The target is a DUF309 domain-containing protein from a Poribacteria bacterium, possibly just one domain of it.

Target sequence: MVVSGVDNKNGAITQPVPFDPEIRRYFPNRDFPSYRYVPRLTPHPVKDPDGHSYRTTSEDIVSSVYNASDWSENADYLYGVDLFNFAYWWEAHEAWEGDWASATGTQKLFLQGMIQISASLIKWNVKQFRGMRSLSTSGREKLQKVSIESESFMGIDISQFTKRLDSFFSLPHEDNVTISDVLDISAEPLIFLL

Starting nanobody (VHH) binder: QLQLVESGGGLVQAGGSLRLSCTASGSTSLMGWFRQGPGKEREFVAVILIVNDITYYVDSVKGRFTISRDNAKNTLYLQMNSLKSEDTAVYYCAALQTRRGQPYDYWGKGTRVTVSS

The predicted pose of the binder on its target:
Amino acid sequence: MVVSGVDNKNGAITQPVPFDPEIRRYFPNRDFPSYRYVPRLTPHPVKDPDGHSYRTTSEDIVSSVYNASDWSENADYLYGVDLFNFAYWWEAHEAWEGDWASATGTQKLFLQGMIQISASLIKWNVKQFRGMRSLSTSGREKLQKVSIESESFMGIDISQFTKRLDSFFSLPHEDNVTISDVLDISAEPLIFLL
Amino acid sequence: QLQLVESGGGLVQAGGSLRLSCTASGSTSLMGWFRQGPGKEREFVAVILIVNDITYYVDSVKGRFTISRDNAKNTLYLQMNSLKSEDTAVYYCAALQTRRGQPYDYWGKGTRVTVSS
Repeated sequence: MVVSGVDNKNGAITQPVPFDPEIRRYFPNRDFPSYRYVPRLTPHPVKDPDGHSYRTTSEDIVSSVYNASDWSENADYLYGVDLFNFAYWWEAHEAWEGDWASATGTQKLFLQGMIQISASLIKWNVKQFRGMRSLSTSGREKLQKVSIESESFMGIDISQFTKRLDSFFSLPHEDNVTISDVLDISAEPLIFLL
Repeated sequence: QLQLVESGGGLVQAGGSLRLSCTASGSTSLMGWFRQGPGKEREFVAVILIVNDITYYVDSVKGRFTISRDNAKNTLYLQMNSLKSEDTAVYYCAALQTRRGQPYDYWGKGTRVTVSS
């Protein structure tokens, strides 16, 4: 229930569910975590003893050196895509950070963009809309730069994906937004690999 | 095919209240309300995202209208308070259903709201 006067904002913070619970997984061999991390709502996955990854060893990073062209064999990348599509946005962000840290060039720019988009969805879910806008703008700019060099990158049609993101992130704030425009192809921030 | 059935429209005096309902025949990722007043184009009113219940409203209804849902019944509600004559319109329920990664939009037949002064 929205409380009038105090609650021009959306309702209580919740764990999200997927936009499309029937979307294909790209790395189904790895089970999802037991819950989606939501700041201020759920235990921190690593730092909290009740976190879903508390006992996950913090071994030295796995610096898997995959070329961008070998994306389809990169388990962490594919698992990150599944996490993103199933609304584990913090976990997707974490899944890609290792690859990002060791990446260079266009691949680093692409992963930075993806990480920022995932982080922006975390902010969106907890109603921190200024942070959401800042991260989504920065992430989309990085993906736009990637698209200048390549129509698709690491299995993603970049122009299609950025069109979805533009539509989604403009939803709450733009005059004359129609549900039809949102419903056609670009409302949901989902990743489809080639 | 997803079907949307609206109810709750009617005649009400300015300052009054109405509650619209929309029942969906299946699951959705997003549901909302649009309206079309006499001689006007259809306009967005409110939407709720099924993913996390975040809601959006057109500025002219903020603070007066509340969108909500009952997930167990696949039912969307629009509580309309402090109604004004400019709220007179046919109100349409709309929904997004994503199947196999493709979004599809669906519309109800609408329910008429008339606000008399």

The target's site combines helical residues, including Trp124 and Asn125, with loops around Thr14 to Ile23 and Leu171 to Phe192. Numbering is sequential along each chain, not by an antibody scheme. All structures and outcomes here are computed predictions, not laboratory measurements.

## Candidate 1

Q: Binder Ser29 and Thr98 hydrogen-bond to target Glu188. Binder Val51 nestles among target Pro16, Val17, Phe19 and Trp124, bonding backbone to backbone with Val17. Is S29T/V51I/T98N worth synthesizing for tighter binding?

A: No, it is predicted to bind worse. Binder Asn98 keeps its predecessor's contacts, but the pose shifts, Thr29 trades its hydrogen bond for contact with target Phe19, and binder Ile51 loses the backbone bond. Either loss could matter.

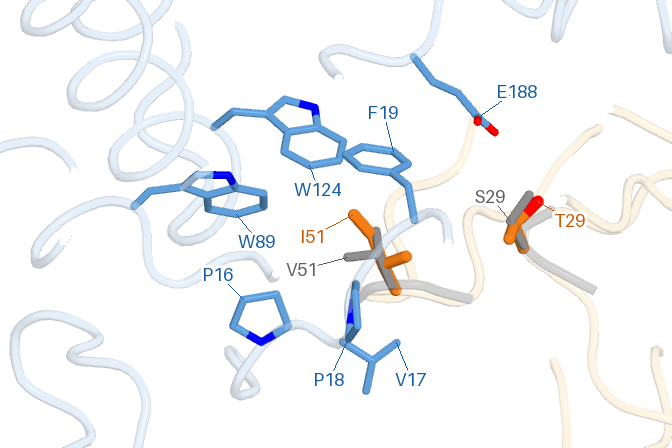
V51I/S29T near target Val17, Phe19 and Glu188, with old side chains gray, new ones orange and target residues blue. These views use one predicted model apiece and draw its polar contacts as dashes; the description keeps to bonds found in a majority of the models.

## Candidate 2

Q: Beside Val51 in its hydrophobic niche, binder Asn52 hydrogen-bonds to target Thr14 and Asn125. How does V51Y/N52S look for binding?

A: Poor; predicted binding deteriorates sharply. No reliable pose emerges, so crowding by tyrosine is only a guess.

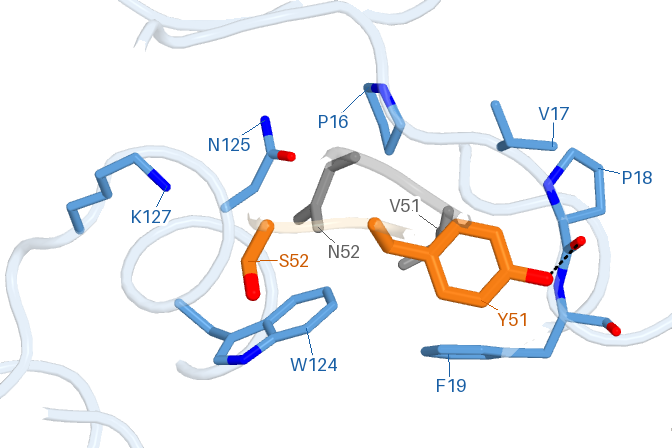
V51Y/N52S near target Val17, Trp124 and Asn125.

## Candidate 3

Q: Binder Ile54 rests on target Trp124, and binder Asp105 grazes target Leu183. Is I54L/D105L stronger or weaker than the running best?

A: Neither; it is predicted to be about on par, and is not kept. Binder Leu54 touches target Trp124 and Lys127, and binder Leu105 settles against target Leu183. Extra contact apparently need not help.

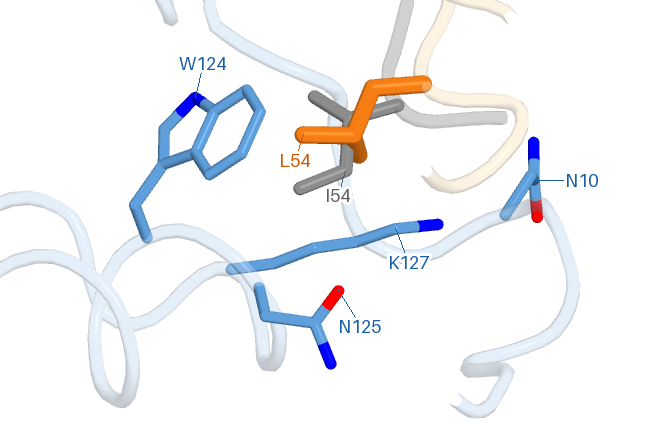
I54L near target Trp124 and Lys127.

## Candidate 4

Q: Binder Val51 meets target Phe19 and Trp124, while binder Thr98 meets target Asp20 and Glu188. Does V51S/T98Y strengthen or weaken the complex?

A: It greatly weakens the modelled complex, leaving no dependable pose. Serine may be too polar for the niche, or tyrosine too bulky at 98.

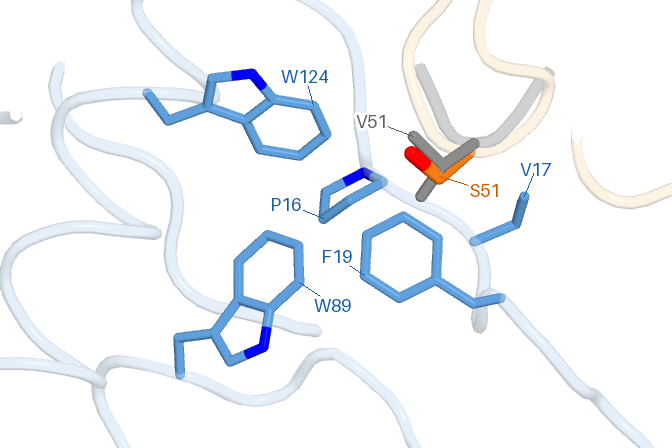
V51S near target Phe19 and Trp124.

## Candidate 5

Q: Binder Tyr56 hydrogen-bonds to target Trp124 and touches Pro172. Binder Ala95 skims target Leu183, and binder Pro103 leans on target Ile185. Does Y56D/A95G/P103N leave binding better or worse?

A: Worse, by prediction. Binder Asp56 keeps target Pro172 but loses the hydrogen bond, and binder Asn103 makes only glancing contact. Both losses may contribute.

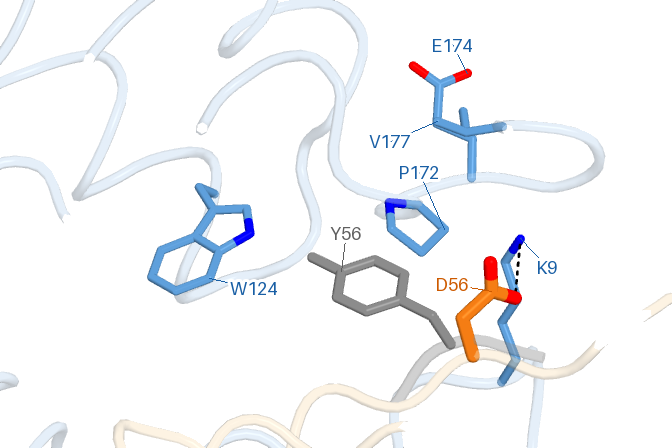
Y56D near target Trp124 and Pro172.

## Candidate 6

Q: Binder Val51 and Asn52 both lie against target Pro16 and Trp124. Is V51A/N52R worth making for tighter binding?

A: No, it is expected to bind far worse. The pose is uncertain, but alanine might underfill the niche, and arginine might not reproduce asparagine's short-range bonding.

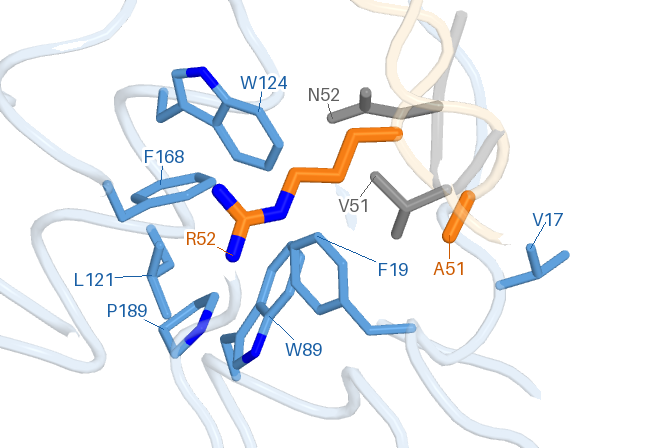
V51A/N52R laid onto the earlier pose, near target Phe19, Trp89 and Trp124.

## Candidate 7

Q: Binder Ile54, Pro103 and Asp105 meet target Trp124, Ile185 and, faintly, Leu183, respectively. How does I54R/P103I/D105G look?

A: Poor; computed binding falls steeply. Without a credible pose, contacts cannot say why.

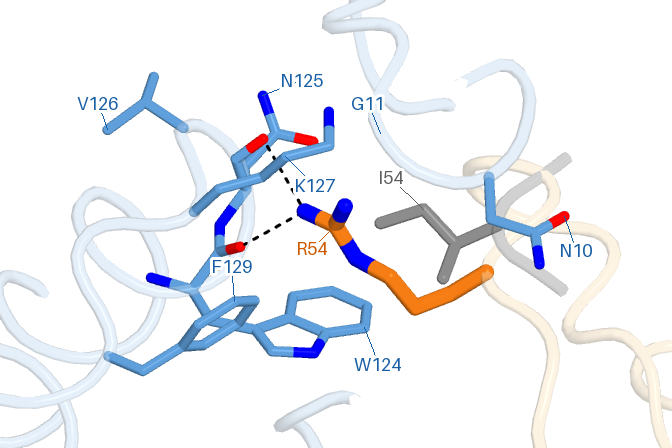
I54R near target Trp124 and Lys127.

## Candidate 8

Q: Binder Ser29 and Leu96 contact target Glu188, and binder Ala94 brushes target Ile179. Is S29L/A94V/L96V a stronger or weaker binder?

A: Weaker, in the prediction. Binder Leu29 touches target Phe19 and Glu188 without serine's hydrogen bond, and neither new valine holds a steady contact. A looser grip on the glutamate may be responsible.

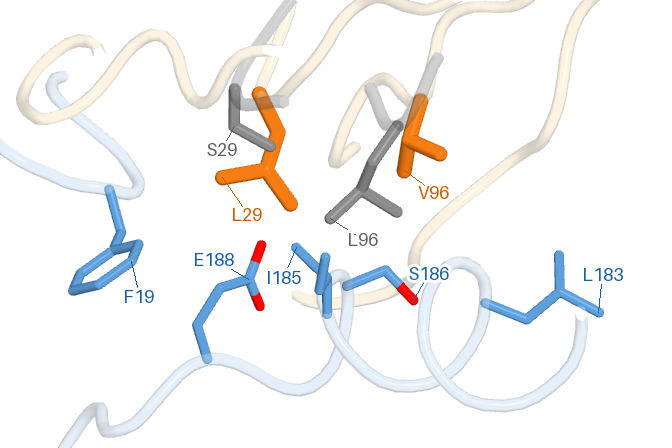
S29L/L96V near target Phe19 and Glu188.

## Candidate 9

Q: Binder Val51 fills the niche by target Trp124, and binder Leu96 lies along target Glu188. Does V51A/L96A strengthen or weaken the complex?

A: It is predicted to weaken it severely. No trustworthy pose remains; trimming both side chains plausibly removes too much packing.

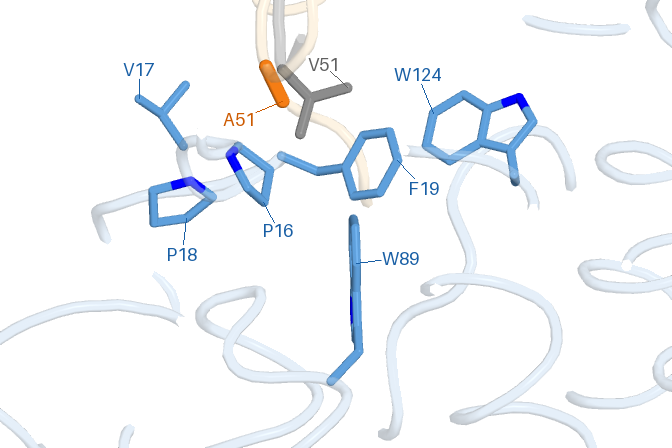
V51A laid onto the earlier pose, near target Val17, Phe19 and Trp124.

## Candidate 10

Q: Binder Ser29 hydrogen-bonds to target Glu188, which binder Leu96 flanks. Does S29Y/L96N leave binding better or worse?

A: Far worse, as modelled, with the pose unresolved. Disturbing the glutamate's partners may again be costly.

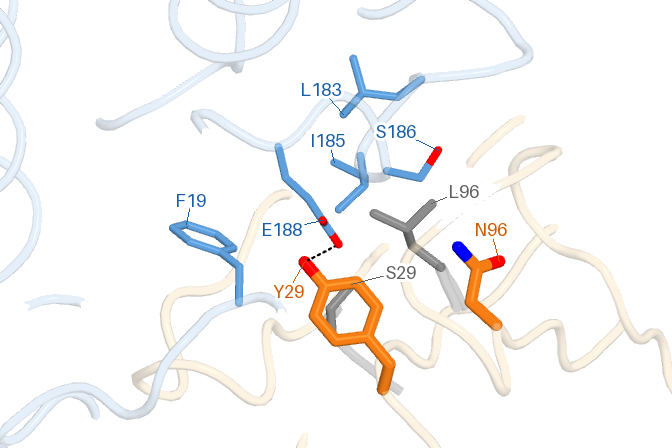
S29Y/L96N near target Phe19 and Glu188.

## Candidate 11

Q: Binder Gly101 hydrogen-bonds through its backbone to target Asp20, while binder Leu30 and Asp105 graze target Leu183. Is L30W/G101W/D105V worth synthesizing?

A: No, predicted binding is much worse. The binder cannot be placed reliably, perhaps because the tryptophans need too much room.

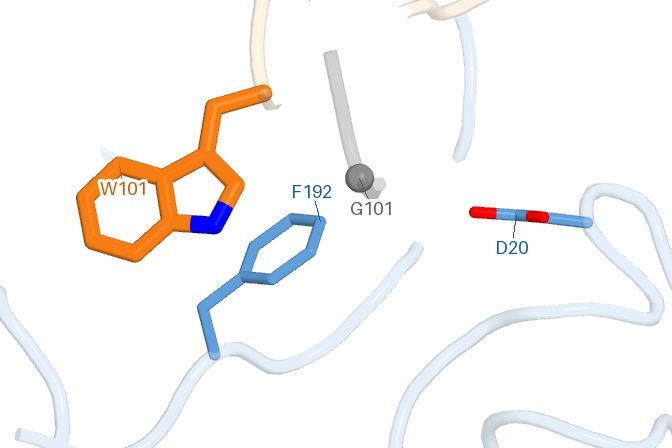
G101W laid onto the earlier pose, near target Asp20 and Phe192.

## Candidate 12

Q: Binder Tyr56 engages target Trp124 and Pro172, binder Ala94 skims target Ile179, and binder Thr98 meets target Asp20 and Glu188. How does Y56M/A94R/T98N look?

A: Promising: predicted binding improves, and this replaces the start as the running best. Binder Met56 gives up the hydrogen bond but lines target Leu171, Pro172 and His173. Binder Arg94 hydrogen-bonds to target Leu183's backbone, and binder Asn98 preserves the old contacts. Arginine's reach may help, though no substitution is isolated.

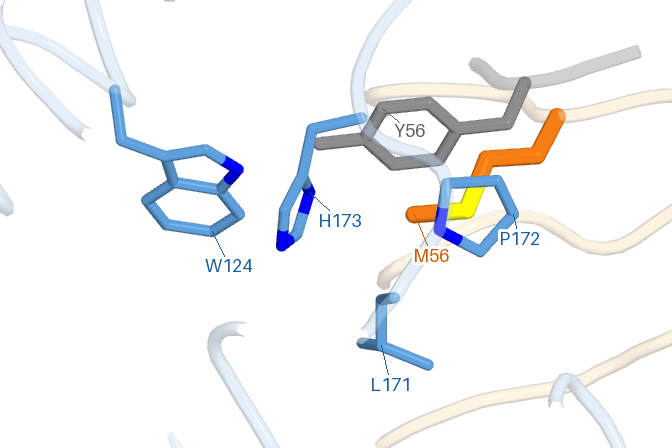
Y56M near target Leu171, Pro172 and His173.

## Candidate 13

Q: Binder Val51 still pairs backbones with target Val17, and binder Asn98 bonds to target Glu188. Is V51I/N98T stronger or weaker than the running best?

A: Much weaker, by prediction, with no convincing pose. Threonine made the same contacts at 98 earlier, so suspicion falls on isoleucine's extra bulk.

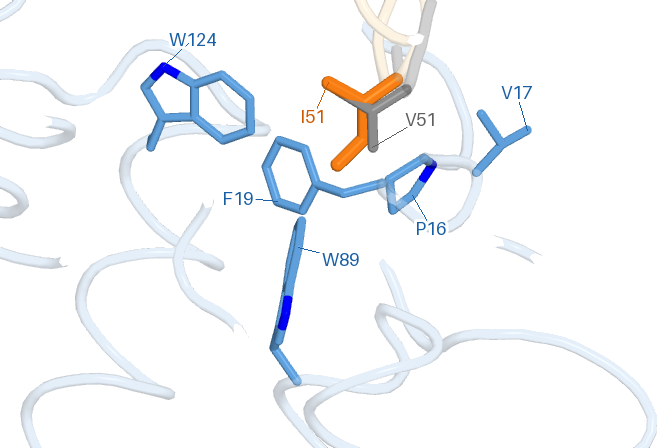
V51I near target Val17, Phe19 and Trp124.

## Candidate 14

Q: Binder Asn98 and Gly101 hydrogen-bond to target Glu188 and Asp20, respectively, and binder Arg100 brushes target Asp20 and Glu22. Does N98H/R100F/G101R strengthen or weaken the complex?

A: It weakens the predicted complex. The pose shifts, and binder His98 retains the glutamate bond, but binder Phe100 and Arg101 find no lasting partners. Glycine's flexibility may be what permits the lost backbone bond.

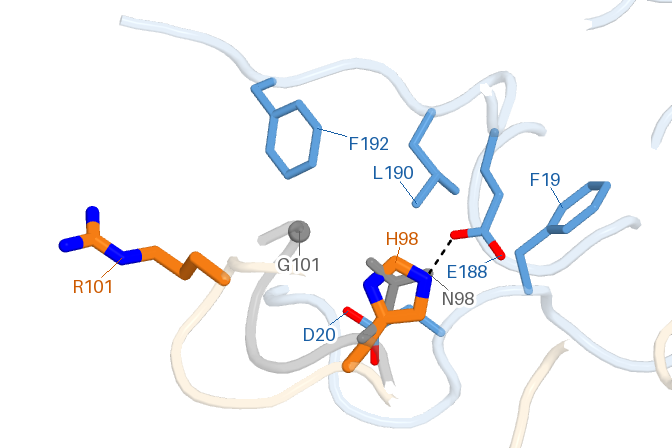
N98H/G101R near target Asp20 and Glu188.

## Candidate 15

Q: Binder Met56 lines target Leu171 to His173, and binder Pro103 now touches target Ser186. Does M56Y/P103S leave binding better or worse?

A: Better, as computed, and it becomes the running best. In a shifted pose, binder Tyr56 keeps that packing and hydrogen-bonds to target Trp124 and His173, while binder Ser103 only grazes target Ser186. The hydroxyl of tyrosine plausibly helps, though removing proline may too.

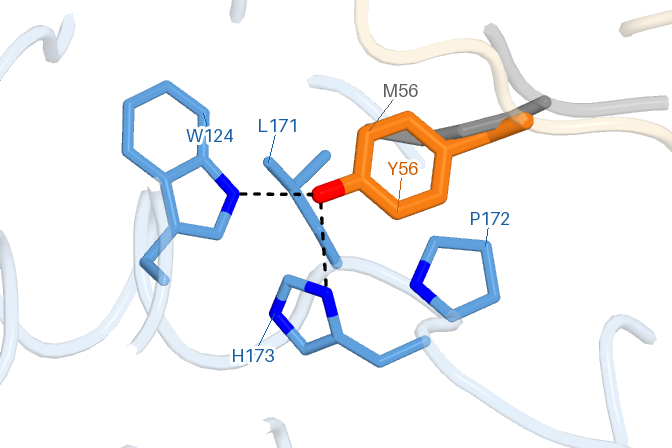
M56Y near target Trp124, Pro172 and His173.

## Candidate 16

Q: Binder Tyr56 bridges target Trp124 and His173, and binder Arg94 now rests on target Ile185. Is Y56F/R94W worth making?

A: No, it is expected to bind far worse. The pose moves, binder Phe56 touches target Pro172 and His173 without hydrogen bonds, and binder Trp94 meets target Leu183. The missing hydroxyl, tryptophan's bulk or both could explain it.

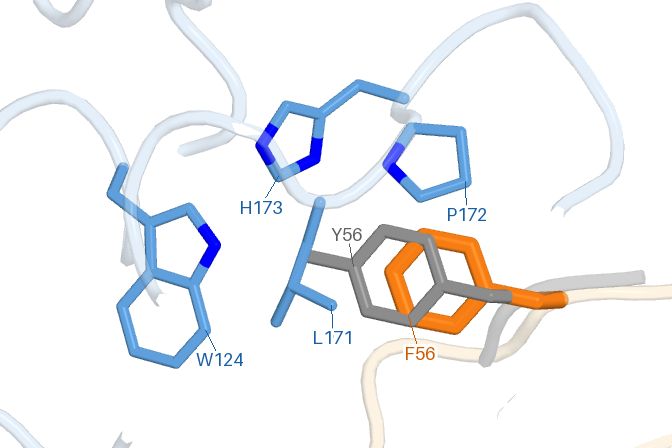
Y56F near target Trp124 and His173.

## Candidate 17

Q: Binder Val51 and Ile54 flank target Trp124, and binder Leu96 contacts target Ile185, Ser186 and Glu188. How does V51I/I54L/L96Y look?

A: Poor; predicted binding drops heavily, with no reliable pose. Leucine at 54 was tolerated earlier, making the enlargements at 51 and 96 likelier causes.

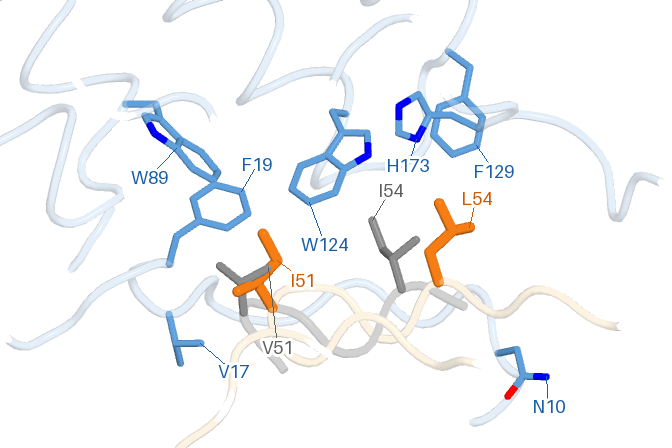
V51I/I54L near target Phe19 and Trp124.

## The overall best

Candidate 15 is the best design, differing from the start by A94R/T98N/P103S. It is predicted to bind better than the start, with moderate confidence in its interface.

Final sequence: QLQLVESGGGLVQAGGSLRLSCTASGSTSLMGWFRQGPGKEREFVAVILIVNDITYYVDSVKGRFTISRDNAKNTLYLQMNSLKSEDTAVYYCRALQNRRGQSYDYWGKGTRVTVSS

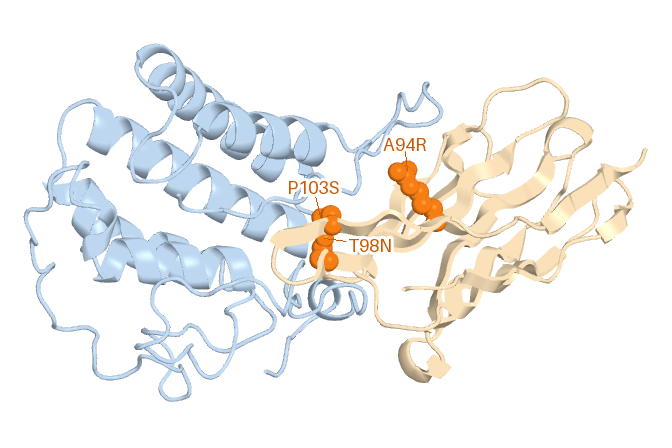
The final complex, with the target pale blue, the binder pale orange and side chains that differ from the start as orange spheres.

## What this target wants

The predictions favor a compact hydrophobic valine at binder position 51, tucked among target Pro16, Val17, Phe19 and Trp124. Every candidate replacing it fares worse, although each carries other substitutions too. Binder Leu49, Asn52 and Ile54 also surround that tryptophan, and leucine appears acceptable at 54. At binder position 56, methionine is workable, but tyrosine supplies both packing and hydrogen bonds.

Around the target's acidic Asp20 and Glu188, the predictions favor small hydrogen-bonding side chains at binder positions 29 and 98, leucine at 96 and glycine at 101. Binder Arg94 and Ser103 accompany predicted gains without earning individual credit. The changes to avoid appear to be resizing positions 51 or 96, adding bulk at 29 or 101, and giving up hydrogen bonds to those acidic residues.